# Designing a nanobody against the acyl carrier protein AcpXL

The target was AcpXL, a small acyl carrier protein from Pseudomonadota, and the binder was a nanobody (VHH) of 122 residues. All structures and outcomes described here are predictions from a structural model and have not been verified by experiment.

Target sequence: MTEEDIRAVFINELVKIAPDLDAQDIGEDERLQDDLGLDSMDILNLVAALHKAFGVSIPEPDYPKIATTRLAVSYLQEMQA

Starting nanobody: QVQLQESGGGLVQPGGSLTLSCAASGYDPDINSDGWFRQAPGKENEGVAAIIIVTGSTTYADSVKGRFTISRDNAKDTVYLRMNSLKPEDTAIYYCASSYIVKFIPPLFAYWGQGTQVTVSS

Predicted structure:
């Protein structure tokens, strides 16, 4: 699975959680909470969605490692190995 | 409940072409990939091709690269396998399958069709 595939699936799950976001307007370095406005319930729902789509469990201490799209893609790519 | 139904199998001569279809009913929007698998008599189930629904990105077994093409009509929830330059070793029951996970590993596929026979013989 390529990095671009991981990014596209991640952004698809993110837009499902936050439907006001436009997938084309999400910058790689925009912070999910501070810049995109996700609250802590949104983060929990996203983590559950990522577990379903990637088979990756993301424990709460690792939430800072998925704080932007760039970070989340790197995290998912590493954890799928 | 997702239900998958294959069609398009049959008898074809070596070098021939065949297109398989797999229609999904009750489709789950959390499904992220579809795939084609095959099982020849006395052999283990083998992955043939897969497609990631949101990207259209495809993966093929080495034995079918350049001859088979997977595609998906997302509006109809139907996946296709175009098989060209068919060989006797392509003879198998072909199954479509769907997965929540974007990995191409048979045990991780949640839903399976009943299969369609493809026979390549002179």
């Amino acid at each position: 699975m390529t990095e671009e595939d991981i990014r596209a699936v991640f952004i698809n799950e993110l837009v499902k959680i936050a439907p006001d976001l436009d997938a084309q307007d999400i910058g790689e370095d925009e912070r999910l909470q501070d810049d995109l406005g996700l609250d802590s319930m949104d983060i929990l729902n996203l983590v559950a969605a990522l577990h379903k789509a990637f088979g990756v469990s993301i424990p709460e201490p690792d939430y800072p490692k998925i704080a932007t799209t760039r970070l989340a893609v790197s995290y998912l790519q590493e954890m799928q190995a | 409940q997702v239900q998958l139904q294959e069609s398009g199998g049959g008898l074809v001569q070596p070098g021939g072409s065949l297109t398989l279809s797999c229609a999904a009913s009750g489709y789950d929007p959390d499904i992220n990939s579809d795939g084609w698998f095959r099982q020849a008599p006395g052999k283990e189930n083998e992955g043939v091709a897969a497609i990631i629904i949101v990207t259209g990105s495809t993966t093929y077994a080495d034995s079918v690269k350049g001859r088979f093409t997977i595609s998906r009509d997302n509006a109809k929830d139907t996946v296709y396998l175009r098989m060209n330059s068919l060989k006797p070793e392509d003879t198998a029951i072909y199954y479509c399958a769907s997965s929540y996970i974007v990995k191409f590993i048979p045990p991780l596929f949640a839903y399976w069709g009943q299969g369609t026979q493809v026979t390549v013989s002179s």

Residues are numbered sequentially along each chain, not by an antibody scheme. The site on the target comprised the helical residues Asp5, Ala8, Val9, Asn12, Glu13, Lys16, Lys52, Ala53, Phe54 and Gln80, along with Met1 and Gly55 in loops.

The starting nanobody met the target with all three binding loops. CDR1 lay by the target's Lys16 and Lys52, CDR2 covered Met1, Asp5, Val9 and Asn12, and CDR3 reached Met1 and the stretch from Lys52 to Phe54. Each variant was made from, and compared with, the best design so far, called the reference.

## 1. Aspartate 30 to threonine, threonine 55 to valine and tyrosine 100 to aspartate

Predicted engagement of the target waned with these three changes. In the reference, binder Asp30 (CDR1) formed a salt bridge with target Lys52, binder Tyr100 (CDR3) packed against the same lysine, and binder Thr55 (CDR2) hydrogen-bonded to target Asp5. The variant lost the charge, the ring and the hydroxyl behind those contacts and could not be placed reliably on the target. No single change could be blamed.

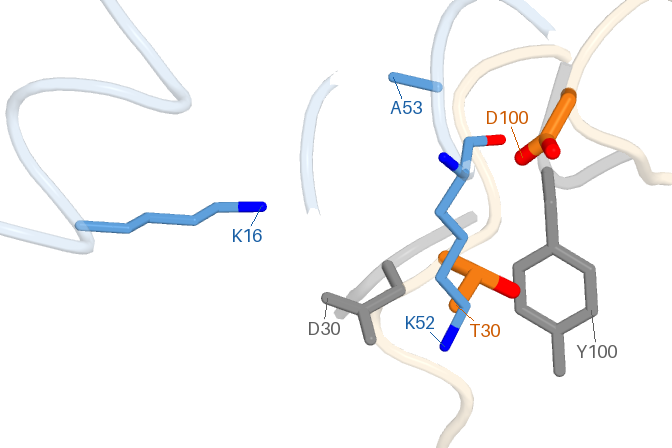
Aspartate 30 to threonine and tyrosine 100 to aspartate, overlaid on the reference pose near target Lys16, Lys52 and Ala53, with old side chains gray, new ones orange and target residues blue. Throughout, dashed lines are the polar contacts of just the one model drawn; a bond that most other predictions lack is treated as absent in the text.

## 2. Tyrosine 100 to asparagine

This variant was predicted to bind less strongly than the reference. Binder Tyr100 had rested against target Lys52, and with asparagine the model found no dependable binding position. An aromatic ring offers a broad face to the long carbon chain of a lysine, which a short amide probably could not replace.

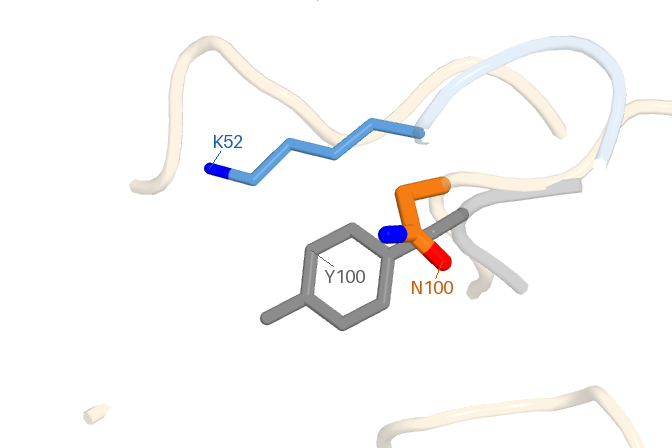
Tyrosine 100 to asparagine, with target Lys52.

## 3. Aspartate 30 to asparagine

The binding prediction for aspartate 30 to asparagine was a loss. Asparagine has nearly the shape of aspartate but no charge, so it could not keep the salt bridge to target Lys52. The variant's placement was uncertain, but so conservative a change pointed to the charge as the useful feature.

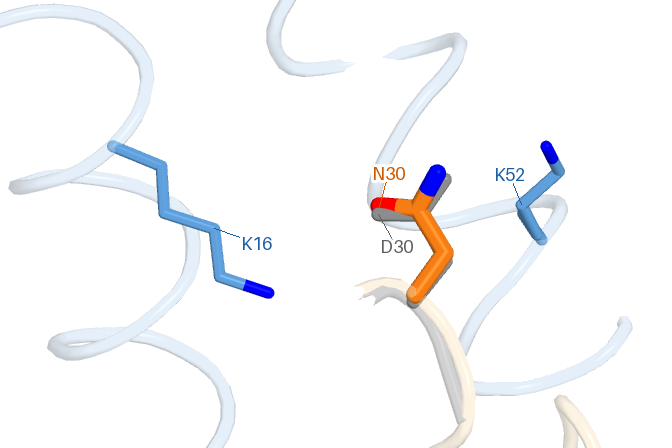
Aspartate 30 to asparagine, with target Lys16 and Lys52.

## 4. Asparagine 32 to tyrosine, valine 54 to glutamine and lysine 103 to threonine

Together these changes produced looser predicted binding than the reference. Binder Asn32 (CDR1) had only grazed target Glu13 and Ala53, and binder Lys103 (CDR3) had grazed Phe54 and Gln80. Binder Val54 (CDR2) had sat more firmly, against target Val9 and Asn12. A polar glutamine may have suited that spot poorly, but the variant gave no trustworthy complex and the three effects could not be separated.

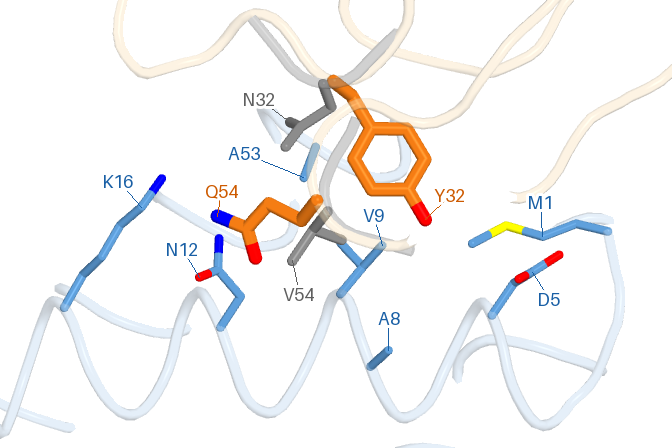
Asparagine 32 to tyrosine and valine 54 to glutamine, overlaid on the reference pose near target Met1, Asp5, Ala8, Val9, Asn12, Lys16 and Ala53.

## 5. Isoleucine 101 to asparagine

For this binder, isoleucine 101 to asparagine was predicted to help binding greatly. Both side chains at this CDR3 position only brushed target Lys52, Ala53, Phe54 and Gly55, so direct contacts did not explain the gain. Elsewhere, binder Asn32 gained a hydrogen bond to target Glu13, and binder Val102 began to pack against target Val9. The polar residue may have let the loop settle differently. The variant became the reference.

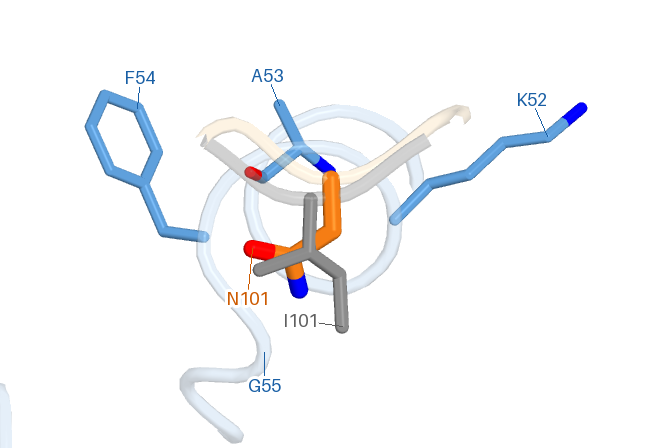
Isoleucine 101 to asparagine, with target Lys52, Ala53, Phe54 and Gly55.

## 6. Leucine 108 to glycine

When introduced into this binder, leucine 108 to glycine greatly improved predicted binding. Neither residue at this CDR3 position made lasting contact with the target. Binder Asp30 gained packing against target Lys52 but lost a salt bridge that the reference made to Lys16, and binder Ile52 lost its packing on target Met1. These mixed shifts did not account for the result, although glycine's flexibility could have eased the shape of the loop. The change was carried forward with Asn101.

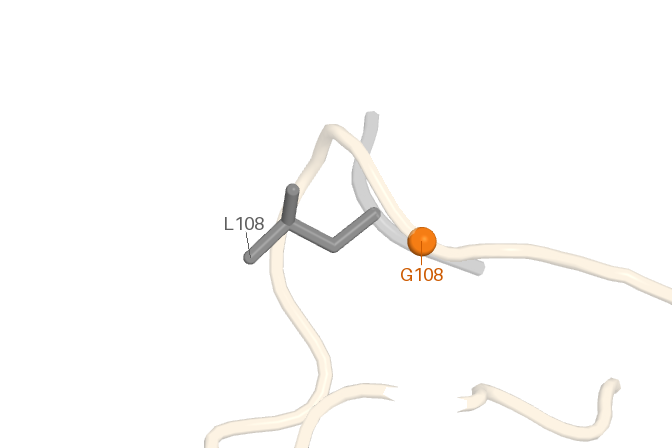
Leucine 108 to glycine, with no target residue near enough to be drawn.

## 7. Asparagine 32 to tyrosine

Predicted engagement of the target fell sharply with asparagine 32 to tyrosine alone. In the reference, binder Asn32 lightly touched target Val9, Glu13 and Ala53. With tyrosine, no convincing arrangement of the complex emerged. The larger ring may have been hard to accommodate among these particular neighbors, but there were no reliable contacts to confirm that.

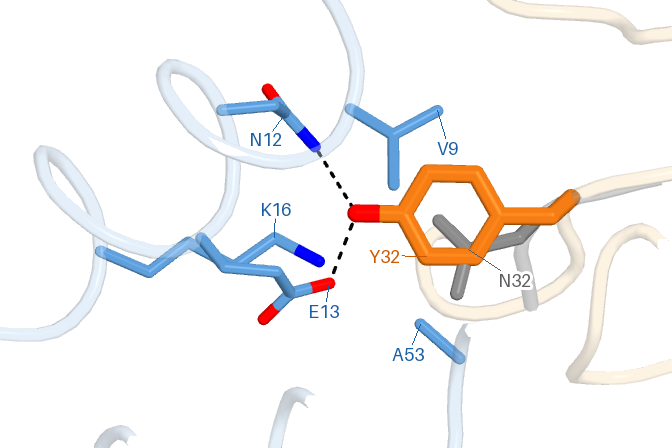
Asparagine 32 to tyrosine, with target Val9, Asn12, Glu13, Lys16 and Ala53.

## 8. Proline 29 to aspartate, asparagine 32 to tyrosine and lysine 103 to arginine

This variant was expected to bind far less strongly than the reference. Binder Tyr32 now packed against target Val9, Glu13 and Ala53 and hydrogen-bonded to Asn12 and Glu13. Binder Asp29 (CDR1) kept the proline's backbone hydrogen bond to target Lys16 and added packing there. Binder Arg103 only skimmed target Phe54 and Gln80, whereas the lysine had packed on Gln80.

Binder Asp30 gained a salt bridge to target Lys16, but it also came near the like-charged Glu13 and stopped packing on Lys52. Binder Val54 lost its packing on target Val9. The new contacts evidently did not offset the costs, which could not be assigned to one change.

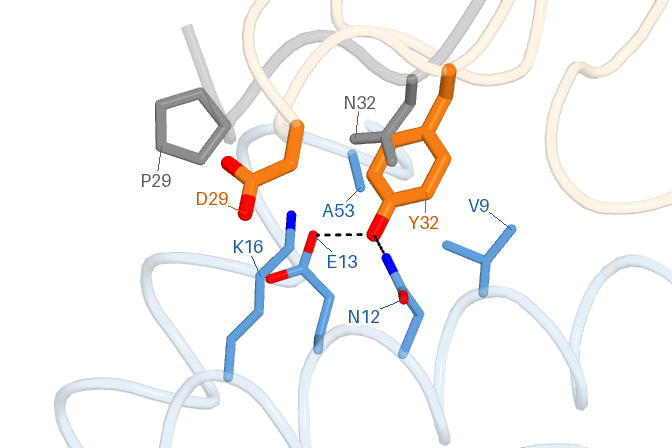
Asparagine 32 to tyrosine and proline 29 to aspartate, with target Val9, Asn12, Glu13, Lys16 and Ala53.

## 9. Tyrosine 100 to tryptophan

The binding prediction for tyrosine 100 to tryptophan was essentially no change. Tryptophan lay against target Lys52 as tyrosine had. This suggested that the position needed an aromatic face, with little depending on the tyrosine hydroxyl or on a larger ring. The reference kept Tyr100.

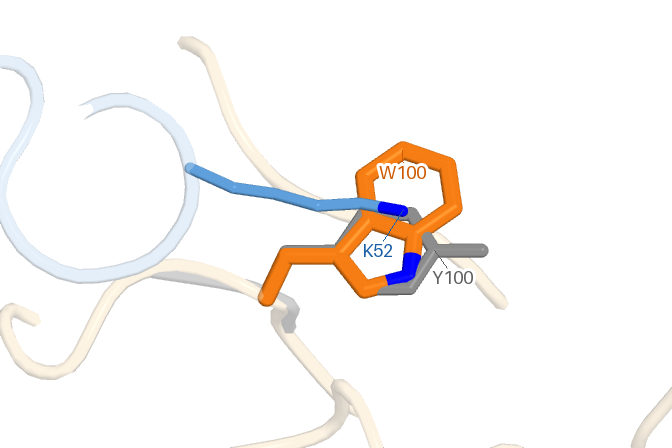
Tyrosine 100 to tryptophan, with target Lys52.

## 10. Serine 57 to asparagine

Serine 57 to asparagine produced looser predicted binding than the reference. Binder Ser57 (CDR2) hydrogen-bonded to target Asp5, and asparagine kept such a bond while also packing against that residue. The contacts therefore did not explain the loss. A small hydroxyl may simply have met the carboxylate with better geometry.

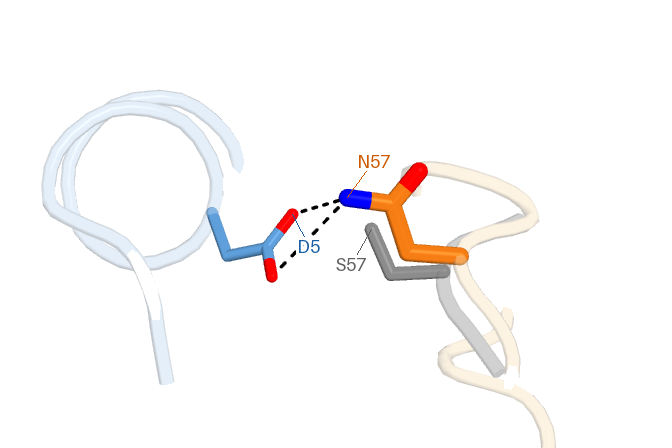
Serine 57 to asparagine, with target Asp5.

## 11. Valine 54 to aspartate

For this binder, valine 54 to aspartate was predicted to hinder binding severely. Binder Val54 had covered target Ala8, Val9 and Asn12, and the variant could not be positioned with confidence. Aspartate would put a charge on a largely nonpolar patch, on the same helix as the target's acidic Asp5 and Glu13, which was probably costly.

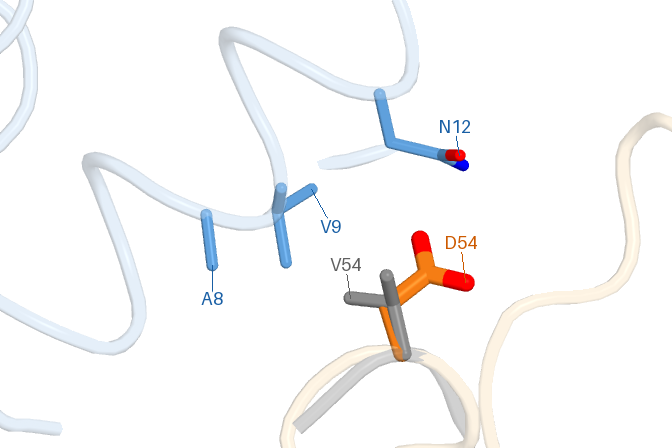
Valine 54 to aspartate, overlaid on the reference pose near target Ala8, Val9 and Asn12.

## 12. Aspartate 30 to tyrosine

When introduced into this binder, aspartate 30 to tyrosine impaired predicted binding. The tyrosine still packed against target Lys52, but the salt bridge was gone, and binder Tyr100 lost its own packing on that lysine. As with asparagine in variant 3, a neutral side chain seemed unable to stand in for the acid.

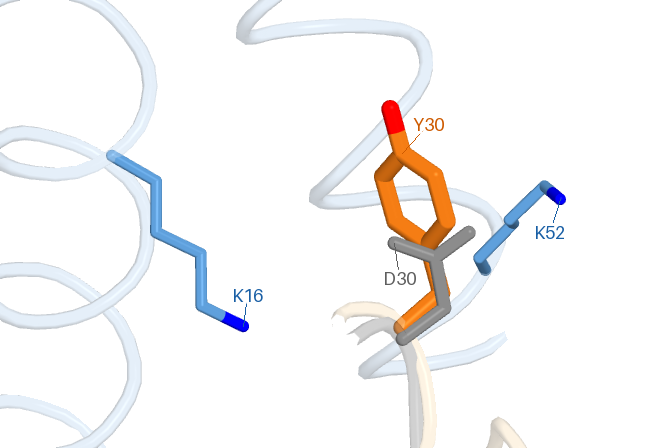
Aspartate 30 to tyrosine, with target Lys16 and Lys52.

## 13. Tyrosine 100 to asparagine

Predicted engagement of the target dropped steeply when this change was made in the reference carrying Asn101 and Gly108. This time the complex could be modelled, and binder Asn100 made only glancing contact with target Lys52 and Ala53. Binder Ile52 also lost its packing on target Asp5, as did binder Lys103 on target Gln80. The ring at position 100 appeared to steady the interface well beyond its own contact.

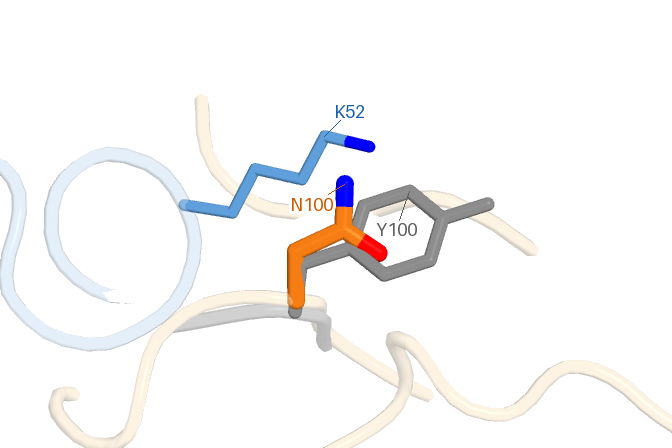
Tyrosine 100 to asparagine, with target Lys52.

## 14. Asparagine 32 to tyrosine, aspartate 34 to glycine and valine 54 to isoleucine

This variant was predicted to bind more strongly than the reference. Where binder Asn32 had made only light contact, Tyr32 packed against target Val9, Glu13 and Ala53 and hydrogen-bonded to Asn12 and Glu13. Binder Ile54 kept the nonpolar packing on target Ala8 and Val9, though not the contact with Asn12. Position 34 (CDR1) had no stable target contact before or after. Binder Ile52 regained packing on target Met1, and binder Asp30 gained a salt bridge to Lys16 while approaching the like-charged Glu13.

Tyr32 had fared badly alone and had made these same contacts in variant 8, so it could not take the credit by itself. Gly34 or Ile54 may have helped to accommodate it, but neither was tested alone. All three changes entered the reference.

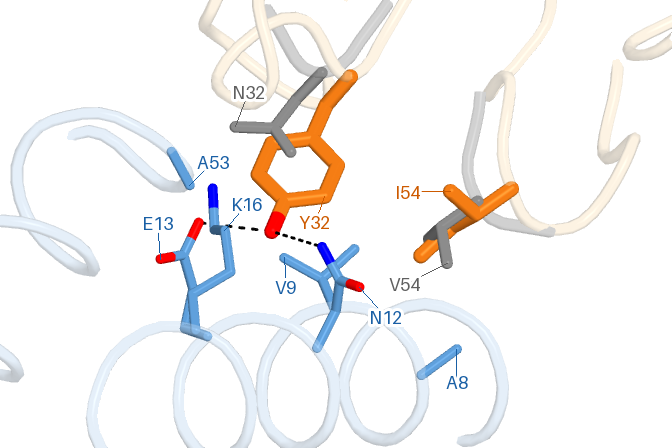
Asparagine 32 to tyrosine and valine 54 to isoleucine, with target Ala8, Val9, Asn12, Glu13, Lys16 and Ala53.

## 15. Lysine 103 to arginine

The binding prediction for lysine 103 to arginine was about level with the reference. Binder Lys103 now packed on target Met1 and hydrogen-bonded to Gln80, and arginine kept only the Met1 contact. Binder Asp30 also ceased to lie close to target Glu13. Either the lost bond mattered little or the eased repulsion made up for it. Lys103 was retained.

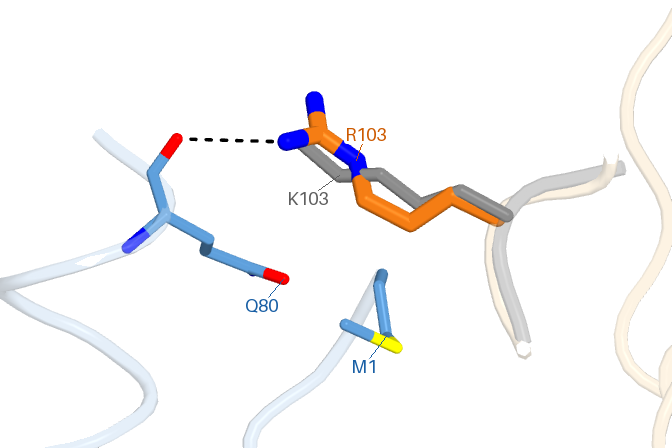
Lysine 103 to arginine, with target Met1 and Gln80.

## 16. Valine 102 to serine

Valine 102 to serine produced looser predicted binding than the reference. Binder Val102 (CDR3) packed among target Met1, Val9, Ala53 and Phe54 and made a backbone-to-backbone hydrogen bond with Ala53. Serine kept that bond and added a side-chain bond to the Ala53 backbone, but packed only on Met1. Binder Tyr32 gained packing on target Asn12, while binder Asp30 lost its packing on Lys52 and binder Lys103 its bond to Gln80. Filling the hydrophobic patch was apparently worth more than an extra hydrogen bond.

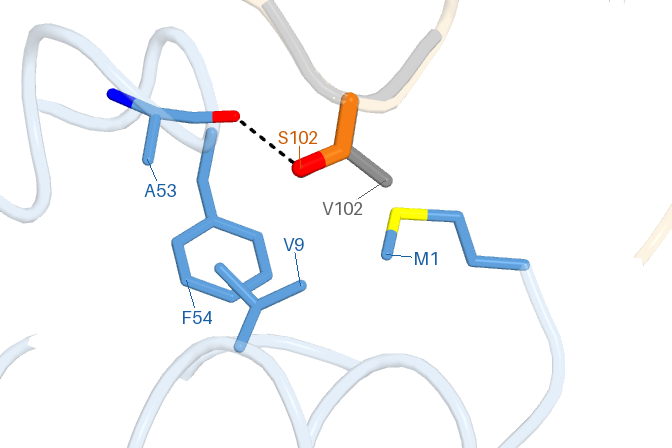
Valine 102 to serine, with target Met1, Val9, Ala53 and Phe54.

## 17. Proline 29 to aspartate

For this binder, proline 29 to aspartate was predicted to hinder binding greatly. The backbone hydrogen bond to target Lys16 survived, but the new acid formed no salt bridge. Packing was lost between binder Asp30 and target Lys52, binder Val102 and target Ala53, and binder Lys103 and target Met1. Proline's rigidity probably held CDR1 in a useful shape, and its removal may also have contributed to the result of variant 8.

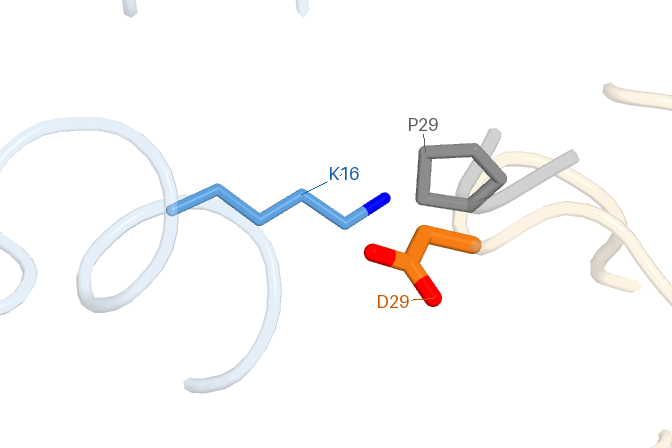
Proline 29 to aspartate, with target Lys16.

## The final design and what the target favored

The best design was variant 14, which differed from the start by Tyr32, Gly34, Ile54, Asn101 and Gly108. It was predicted to bind far better than the starting nanobody, with a confidently modelled interface.

Final nanobody: QVQLQESGGGLVQPGGSLTLSCAASGYDPDIYSGGWFRQAPGKENEGVAAIIIITGSTTYADSVKGRFTISRDNAKDTVYLRMNSLKPEDTAIYYCASSYNVKFIPPGFAYWGQGTQVTVSS

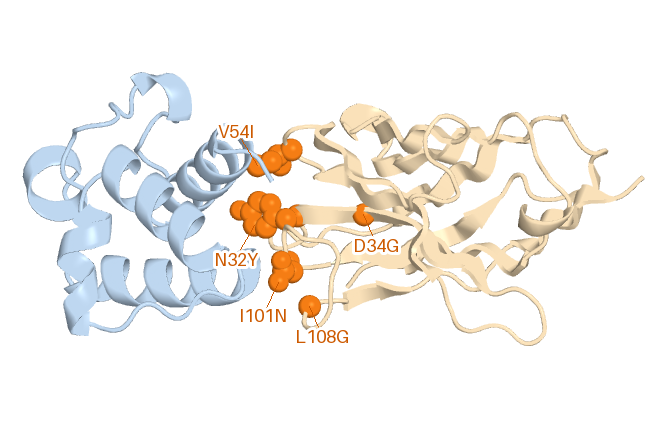
The final complex, with the target in pale blue, the binder in pale orange and side chains that differ from the start as orange spheres.

Around the target's Lys16 and Lys52, the predictions favored an acid at binder position 30 to form salt bridges, an aromatic ring at 100 to lie against Lys52, and proline at 29. On the nonpolar surface formed by target Met1, Ala8, Val9, Ala53 and Phe54, they favored branched hydrophobic side chains at binder positions 54 and 102, with Ile52 also covering Met1. Target Asp5 was met by the small hydroxyls of binder Thr55 and Ser57, and binder position 103 accepted lysine or arginine.

The largest predicted gains came from Asn101 and Gly108, CDR3 residues with little or no target contact. Tyrosine at binder position 32 was favored only in the company of Gly34 and Ile54. The predictions argued against neutral residues at 30, a small polar residue at 100 or 102, aspartate at 29 or 54, and asparagine at 57, even where a replacement added a contact of its own.